The starting design is a nanobody modelled against a LuxR family transcriptional regulator from Actinomycetes, possibly a single domain of that protein. It sits against the target's helices and adjoining loops, using all three CDRs and part of its framework. Everything said here about structure and binding comes from computation, and none of it has been measured.

Target sequence: MLGQQIVDDPCLTSDEIRLLAQIASGVTADVAARRLELSARTLRRRLRHICDRIGVNTPIEAVVWAARRQLI

Starting nanobody: QVQLQESGGGVVGPGGSLRLACAFSGRTDGIVINAWFRQTPGEERDFVAAILPIYGLKSYGDFVEGRFTITRDNAKNTVNLQMNFLKPEDTADYYCAALAPVGPNKLDIYWGQGTQVTVSS

Backbone model:
């Protein structure tokens, strides 16, 4: 990861990577929230913040973005 | 273990339409996301569209502006990109991609070979 310096690409936290991995597993937001011990509202808000920070529109696009960078 | 083959590229005038298809073969039952990207020389691949087949959820890059539609045909093991109202700036190599799990919290991306779309004025 650190060997590829993309100035505008933010670093995701381990918690954020786990959020995206749950979405990629195909479970609902409610199931993902339970697994991560978050409320569904908090999960959706964190996904929105991730999307805004990396410049994508949806959690699906965020999963694709992360997979391209081998974060998940 | 997943192979992808694009088709449907070509030359079209501005405002025209093209339909790209991507056929999957191999171990296709593990695919969780299908996507399209495009690339111009010297640039990274830009996101065009994605579909999460289990829920039918779709996402598009901002530049699409409602002009493209991604669909998945599970019976034919294909994903398609209908492109309408094409502009010269849509000229690019278009690649399909499939994302599939290879371990806990780990995805691989499988890429096709690309199909050229040229929109000439």

Numbering runs sequentially along each chain, without an antibody scheme. The binder's Ile33, Phe37, Leu52, Leu57 and Leu99 cover a hydrophobic patch formed by target Ile60, Val63 and Val64. In CDR3, Leu107 and Ile109 reach target Ala24, Ala67 and Arg68, while CDR2 Tyr55 lies on the target loop around Gly26. Each round is compared with the baseline, the best design so far, which is initially this one.

Round 1 puts threonine in place of Val32 and alanine in place of Tyr55, and predicted affinity rises. Val32 only grazes target Ala24, whereas threonine, similar in shape but carrying a hydroxyl, hydrogen-bonds to that residue's backbone and rests on target Ser25. Alanine gives up the tyrosine's hydrogen bonds to the backbone of target Gly26 and Thr28, and most of its contact with Val27. The new bond may outweigh those losses, but neither swap is tested alone. Both enter the baseline.

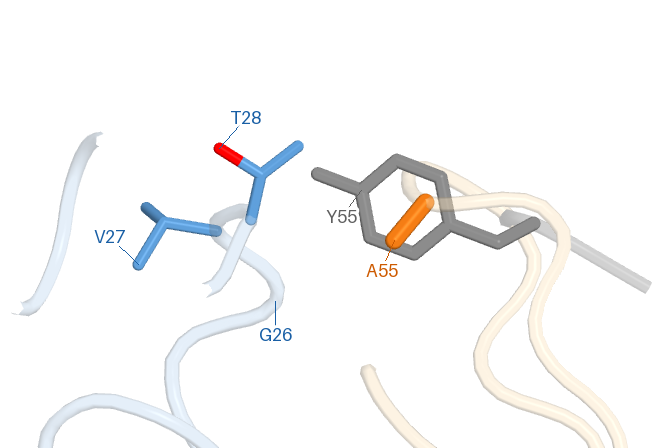
Alanine in place of Tyr55 near target Gly26, Val27 and Thr28, with the old side chain gray, the new one orange and target residues blue. In every panel, a dashed line is a polar contact in that particular model; the text follows the consensus of the predictions, so the two can differ.

Round 2 tries methionine in place of Leu52, which is expected to enhance affinity. Leucine contacts target Gly26 and Ile60, and methionine keeps both while adding Ile23. Its longer, flexible chain probably reaches hydrophobic surface that branched leucine cannot. Met52 is carried forward.

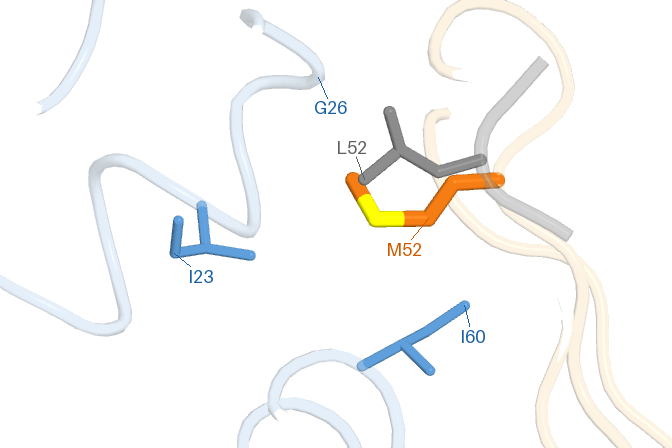
Methionine in place of Leu52, with target Ile23, Gly26 and Ile60.

Isoleucine in place of Leu107, in round 3, is predicted to be tolerated, with no real gain. Both side chains lie against target Ala24 and Ile72, and isoleucine also meets Ala67. This site seems indifferent to where the chain branches, and the baseline keeps leucine.

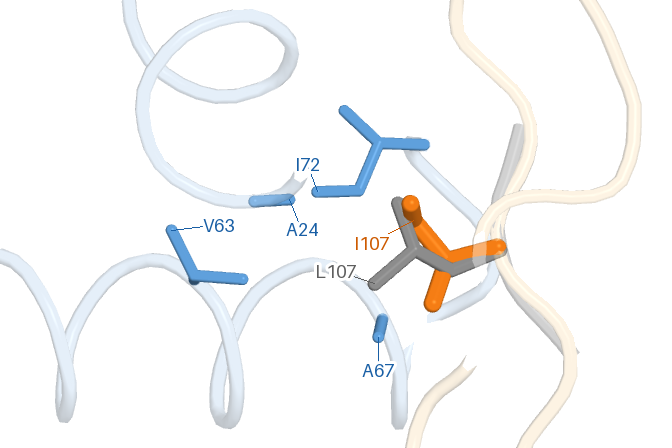
Isoleucine in place of Leu107, with target Ala24, Val63, Ala67 and Ile72.

Round 4 combines leucine in place of Ile33 with isoleucine in place of Leu57, and predicted affinity falls sharply. Leu33 retains target Ile60 and Val63 and adds Val64, while position 57 only brushes Ile60 either way. Elsewhere some contacts form and others vanish, including that between binder Leu99 and target Val64. These shifts do not readily explain so large a drop, and both swaps are discarded.

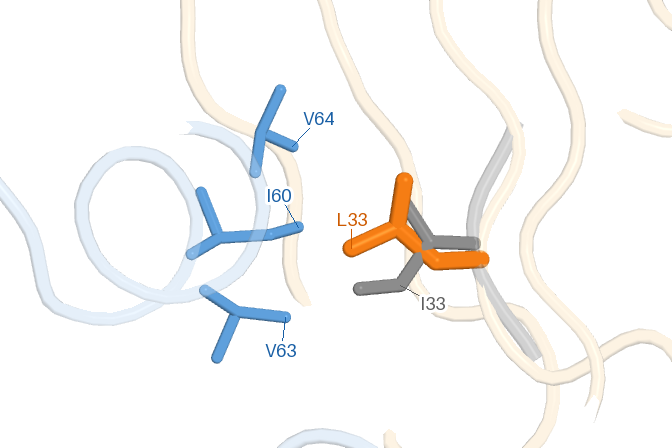
Leucine in place of Ile33, with target Ile60, Val63 and Val64.

With phenylalanine in place of Leu107 in round 5, predicted affinity holds about level. The ring keeps target Ala24 and Ile72 and spreads onto Ala21 and Ser25. However, binder Leu99 loses target Val64 and binder Asn105 loses target Ile17, which may offset the wider coverage. The baseline stands.

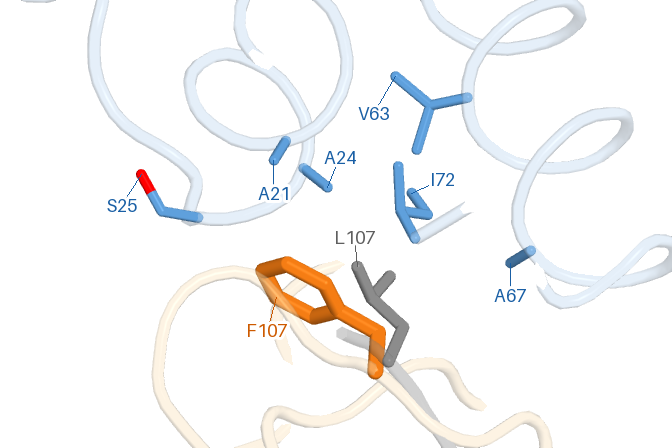
Phenylalanine in place of Leu107, with target Ala21, Ala24, Ser25 and Ile72 among the residues drawn.

Round 6 brings histidine in place of Thr32, tryptophan in place of Ile33, tyrosine in place of Ala50 and methionine in place of Leu107, a set predicted to be severely damaging. No reliable binding arrangement emerges, so the new contacts are unknown. In the baseline, Thr32 bonds to target Ala24, and both Ile33 and Ala50 sit against target Ile60. Three bulky rings could crowd this region, though no single swap can be blamed. None is kept.

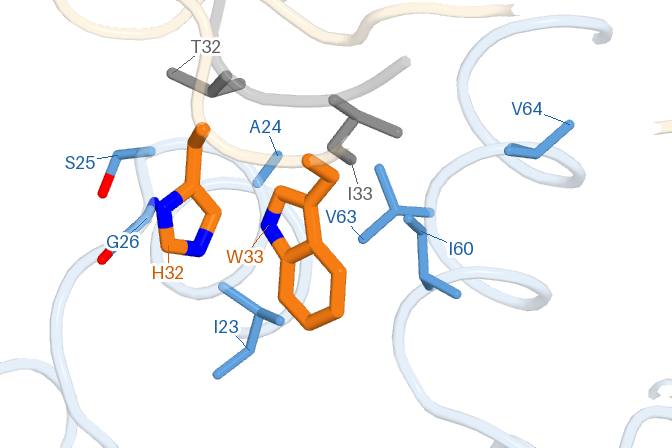
Tryptophan in place of Ile33 and histidine in place of Thr32, near target Ala24, Ser25, Ile60 and Val63.

In round 7, serine in place of Ile54 is predicted to be advantageous. Isoleucine makes only glancing contact with target Gly26, whereas serine hydrogen-bonds to its backbone. Glycine leaves its backbone accessible, which likely suits a small polar partner better than a hydrophobic one. Ser54 joins the baseline.

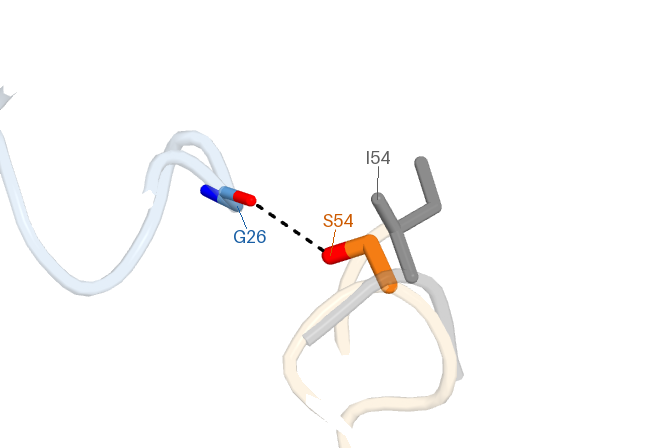
Serine in place of Ile54, beside target Gly26.

Round 8 has threonine in place of Ser59, methionine in place of Leu99, aspartate in place of Asn105 and valine in place of Ile109, together expected to reduce affinity greatly. Position 59 switches its hydrogen bond from target Thr58 to Glu61, and Met99 adds target Ala67 to Val64. Asp105 leaves target Ile17 and Ala21 for Arg18, while the shorter Val109 loses target Arg68 and scarcely reaches Ala67. Lost CDR3 packing is a plausible cause, but the effects cannot be separated. The set is dropped.

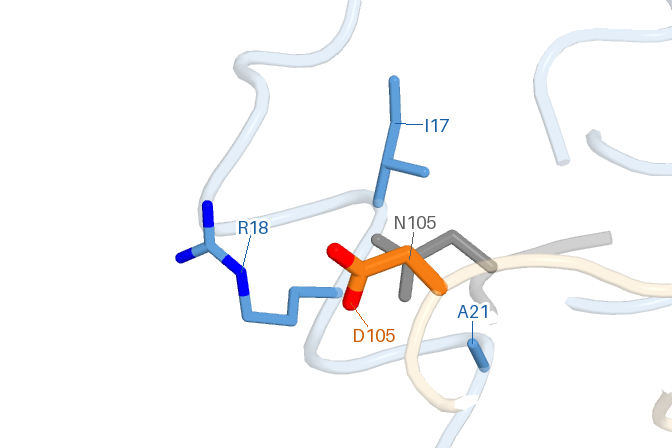
Aspartate in place of Asn105, with target Ile17, Arg18 and Ala21.

Predicted affinity falls in round 9 with glycine in place of Asn105. Asparagine rests on target Ile17 and Ala21, but glycine only skims Ala21 and Ile72. Removing the side chain sacrifices packing and may also loosen the loop, so Asn105 stays.

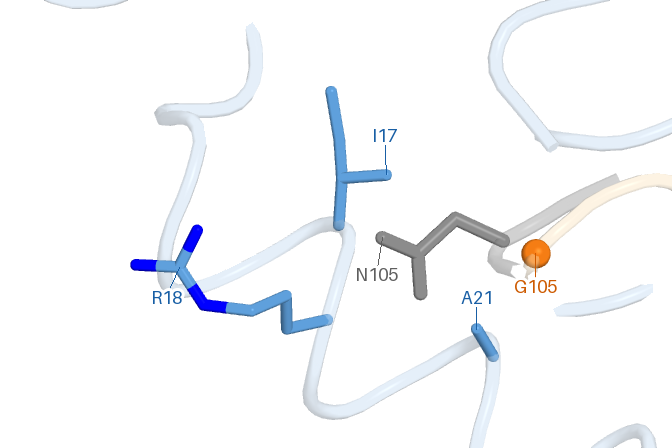
Glycine in place of Asn105, with target Ile17, Arg18 and Ala21.

Round 10, proline in place of Ile109, is predicted to be highly damaging. Isoleucine lies against target Ala67 and Arg68, whereas proline makes no lasting contact. Its ring has little reach and restricts the backbone, and either property could disturb this end of CDR3. The baseline keeps isoleucine.

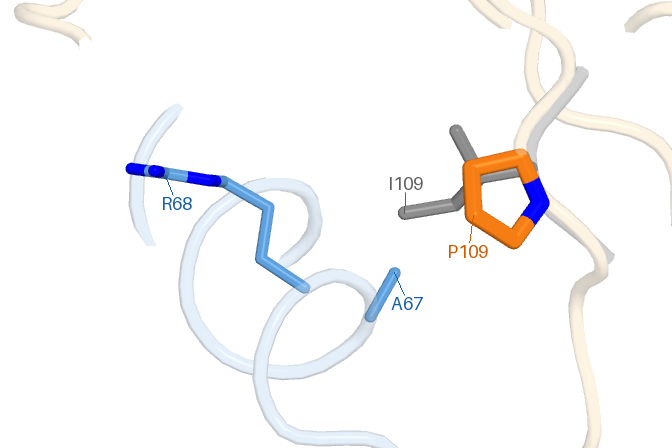
Proline in place of Ile109, with target Ala67 and Arg68.

Serine in place of Pro101, in round 11, is expected to reduce affinity. Proline only lightly touches target Ala24 and Ser25, and serine loses even that. Binder Thr32 also slips off target Ser25, and binder Asn105 off target Ile17, suggesting that proline's stiffness helps position other residues. Pro101 remains.

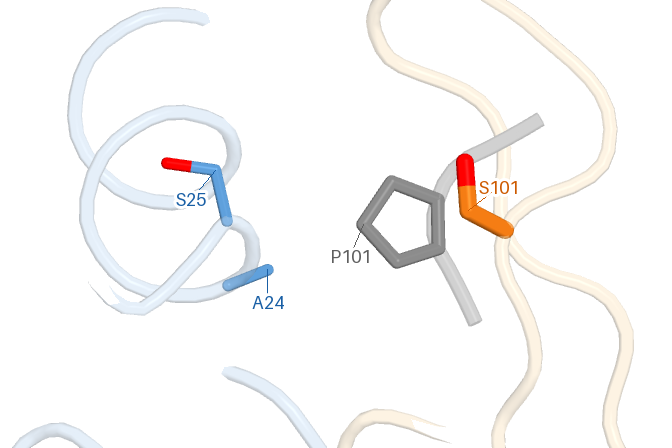
Serine in place of Pro101, with target Ala24 and Ser25.

Round 12 pairs glutamate in place of Leu57 with phenylalanine in place of Leu107, and the combination is predicted to be neutral. Glutamate contacts target Ile60 as leucine does, perhaps through its carbon stem. Phenylalanine again adds target Ala21 and Ser25, while the binder again loses contacts with target Val64 through Leu99 and with Ile17 through Asn105. Neither swap is adopted.

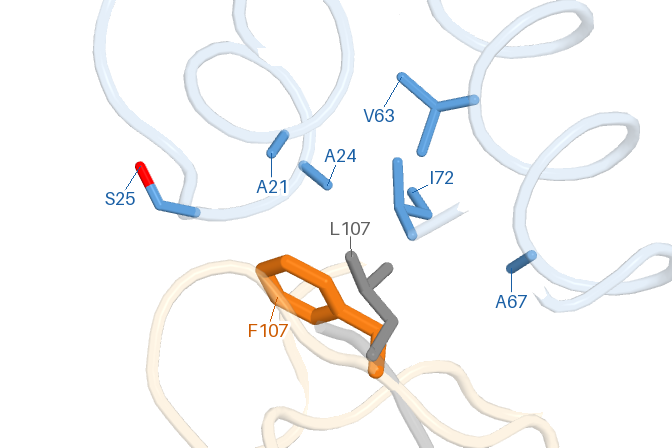
Phenylalanine in place of Leu107, near target Ala21, Ala24, Ser25 and Ile72.

In round 13, with alanine in place of Ser59 and histidine in place of Leu99, predicted affinity falls steeply. Alanine still touches target Thr58 but has no hydroxyl to bond with it. Histidine trades leucine's firm contact with target Val64 for slight ones with Val64 and Ala67. Either the missing bond or a polar ring at a hydrophobic patch could be responsible, and the baseline is unchanged.

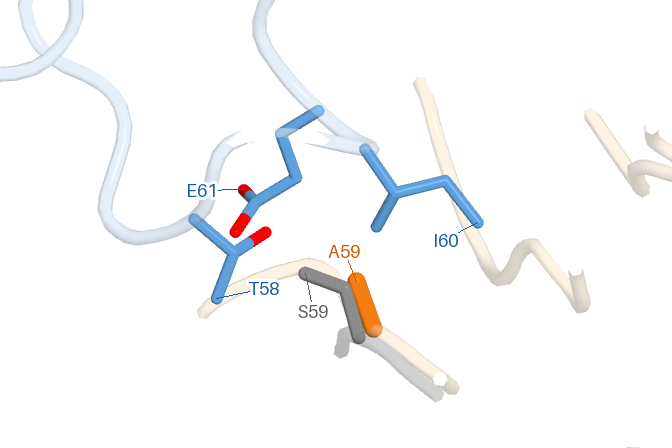
Alanine in place of Ser59, with target Thr58, Ile60 and Glu61.

Round 14 introduces lysine in place of Ser59, arginine in place of both Leu99 and Asn105, and histidine in place of Leu107, which together are expected to reduce affinity drastically. The model finds no convincing pose. The original residues face largely nonpolar surface, including target Ala21, Ala24, Ile60 and Val64, where long, charged side chains would probably be costly to bury. All are set aside.

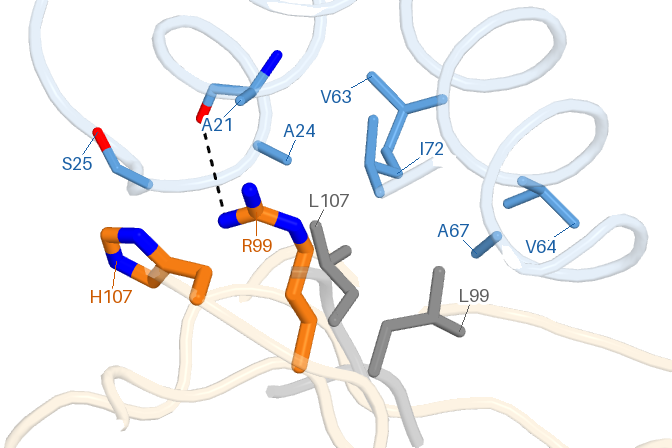
Arginine in place of Leu99 and histidine in place of Leu107, near target Ala24, Val64, Ala67 and Ile72.

Round 15 uses serine in place of Ala55, isoleucine in place of Val102, phenylalanine in place of Leu107 and leucine in place of Ile109, and predicted affinity rises. Positions 55 and 102 make no sustained target contact before or after. Phe107 covers target Ala21, Ala24, Ser25 and Ile72, while Leu109 keeps target Arg68 but releases Ala67. Phenylalanine brought no gain in earlier rounds, so it cannot simply take the credit, and the contacts leave the improvement unexplained. All four swaps enter the baseline.

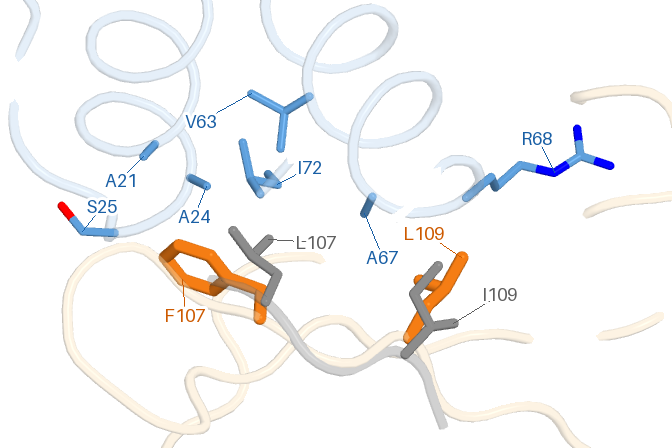
Phenylalanine in place of Leu107 and leucine in place of Ile109, near target Ala21, Ala24, Ser25, Arg68 and Ile72.

Round 16 places histidine at Ser54, proline at Leu99, glutamine at Asn105 and isoleucine at Lys106, and the result is predicted to be very damaging. No trustworthy complex forms. The swaps remove the serine that bonds to target Gly26 and the asparagine resting on target Ala21, while Leu99 and Lys106 had only faint contacts in this baseline. Proline might also distort CDR3, but the cause is unresolved and nothing is carried forward.

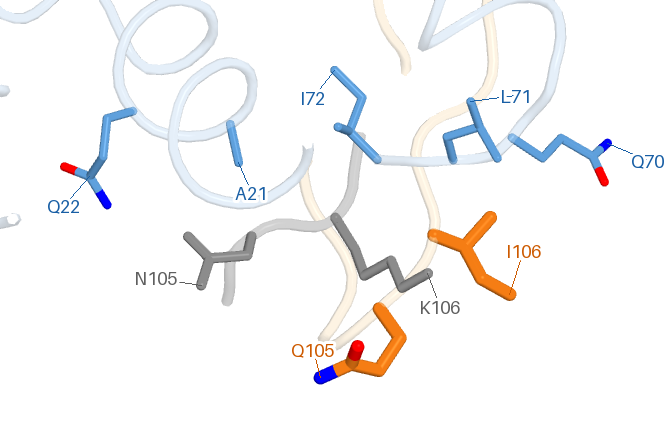
Glutamine in place of Asn105 and isoleucine in place of Lys106, laid onto the earlier design's pose near target Ala21, Gln22, Gln70, Leu71 and Ile72.

The best design overall is the one from round 15, with a confidently modelled interface and far better predicted binding than the start. It carries Thr32, Met52, Ser54, Ser55, Ile102, Phe107 and Leu109.

Final nanobody: QVQLQESGGGVVGPGGSLRLACAFSGRTDGITINAWFRQTPGEERDFVAAIMPSSGLKSYGDFVEGRFTITRDNAKNTVNLQMNFLKPEDTADYYCAALAPIGPNKFDLYWGQGTQVTVSS

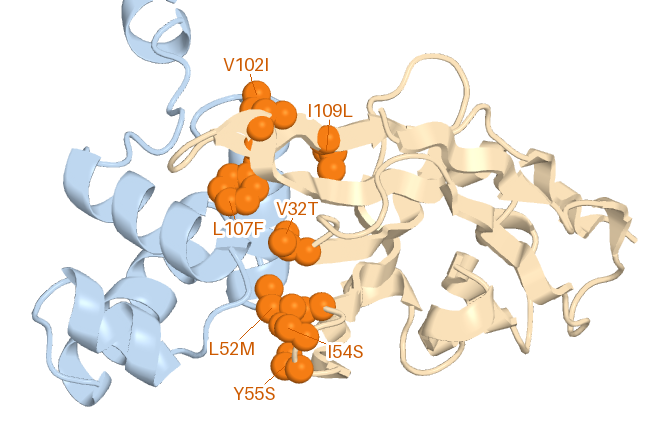
The whole final complex, with the target pale blue, the binder pale orange and side chains that differ from the start as orange spheres.

For this target, the predictions favor a hydrophobic center bordered by small hydrogen-bonding residues. Binder Ile33 and Phe37 cover the patch at target Ile60, Val63 and Val64, and flexible Met52 extends that coverage to target Ile23. Around them, the binder's hydroxyl-bearing Thr32, Ser54 and Ser59 bond to target Ala24, Gly26 and Thr58 respectively. In the framework, never varied here, Arg45 and Asp62 bond to target Arg68 and Asn57, and Phe47 rests on target Glu61.

In CDR3, the predictions favor rigid proline at 101, asparagine at 105 against target Ala21, and leucine or isoleucine at 109 against target Arg68. Position 107 accepts leucine, isoleucine or phenylalanine. They disfavor glycine at 105, proline at 109 and serine at 101. On the weaker evidence of combined swaps, they also argue against bulky rings at 32, 33 and 50, charged residues over the nonpolar surface, and replacing Ser59 or Leu99.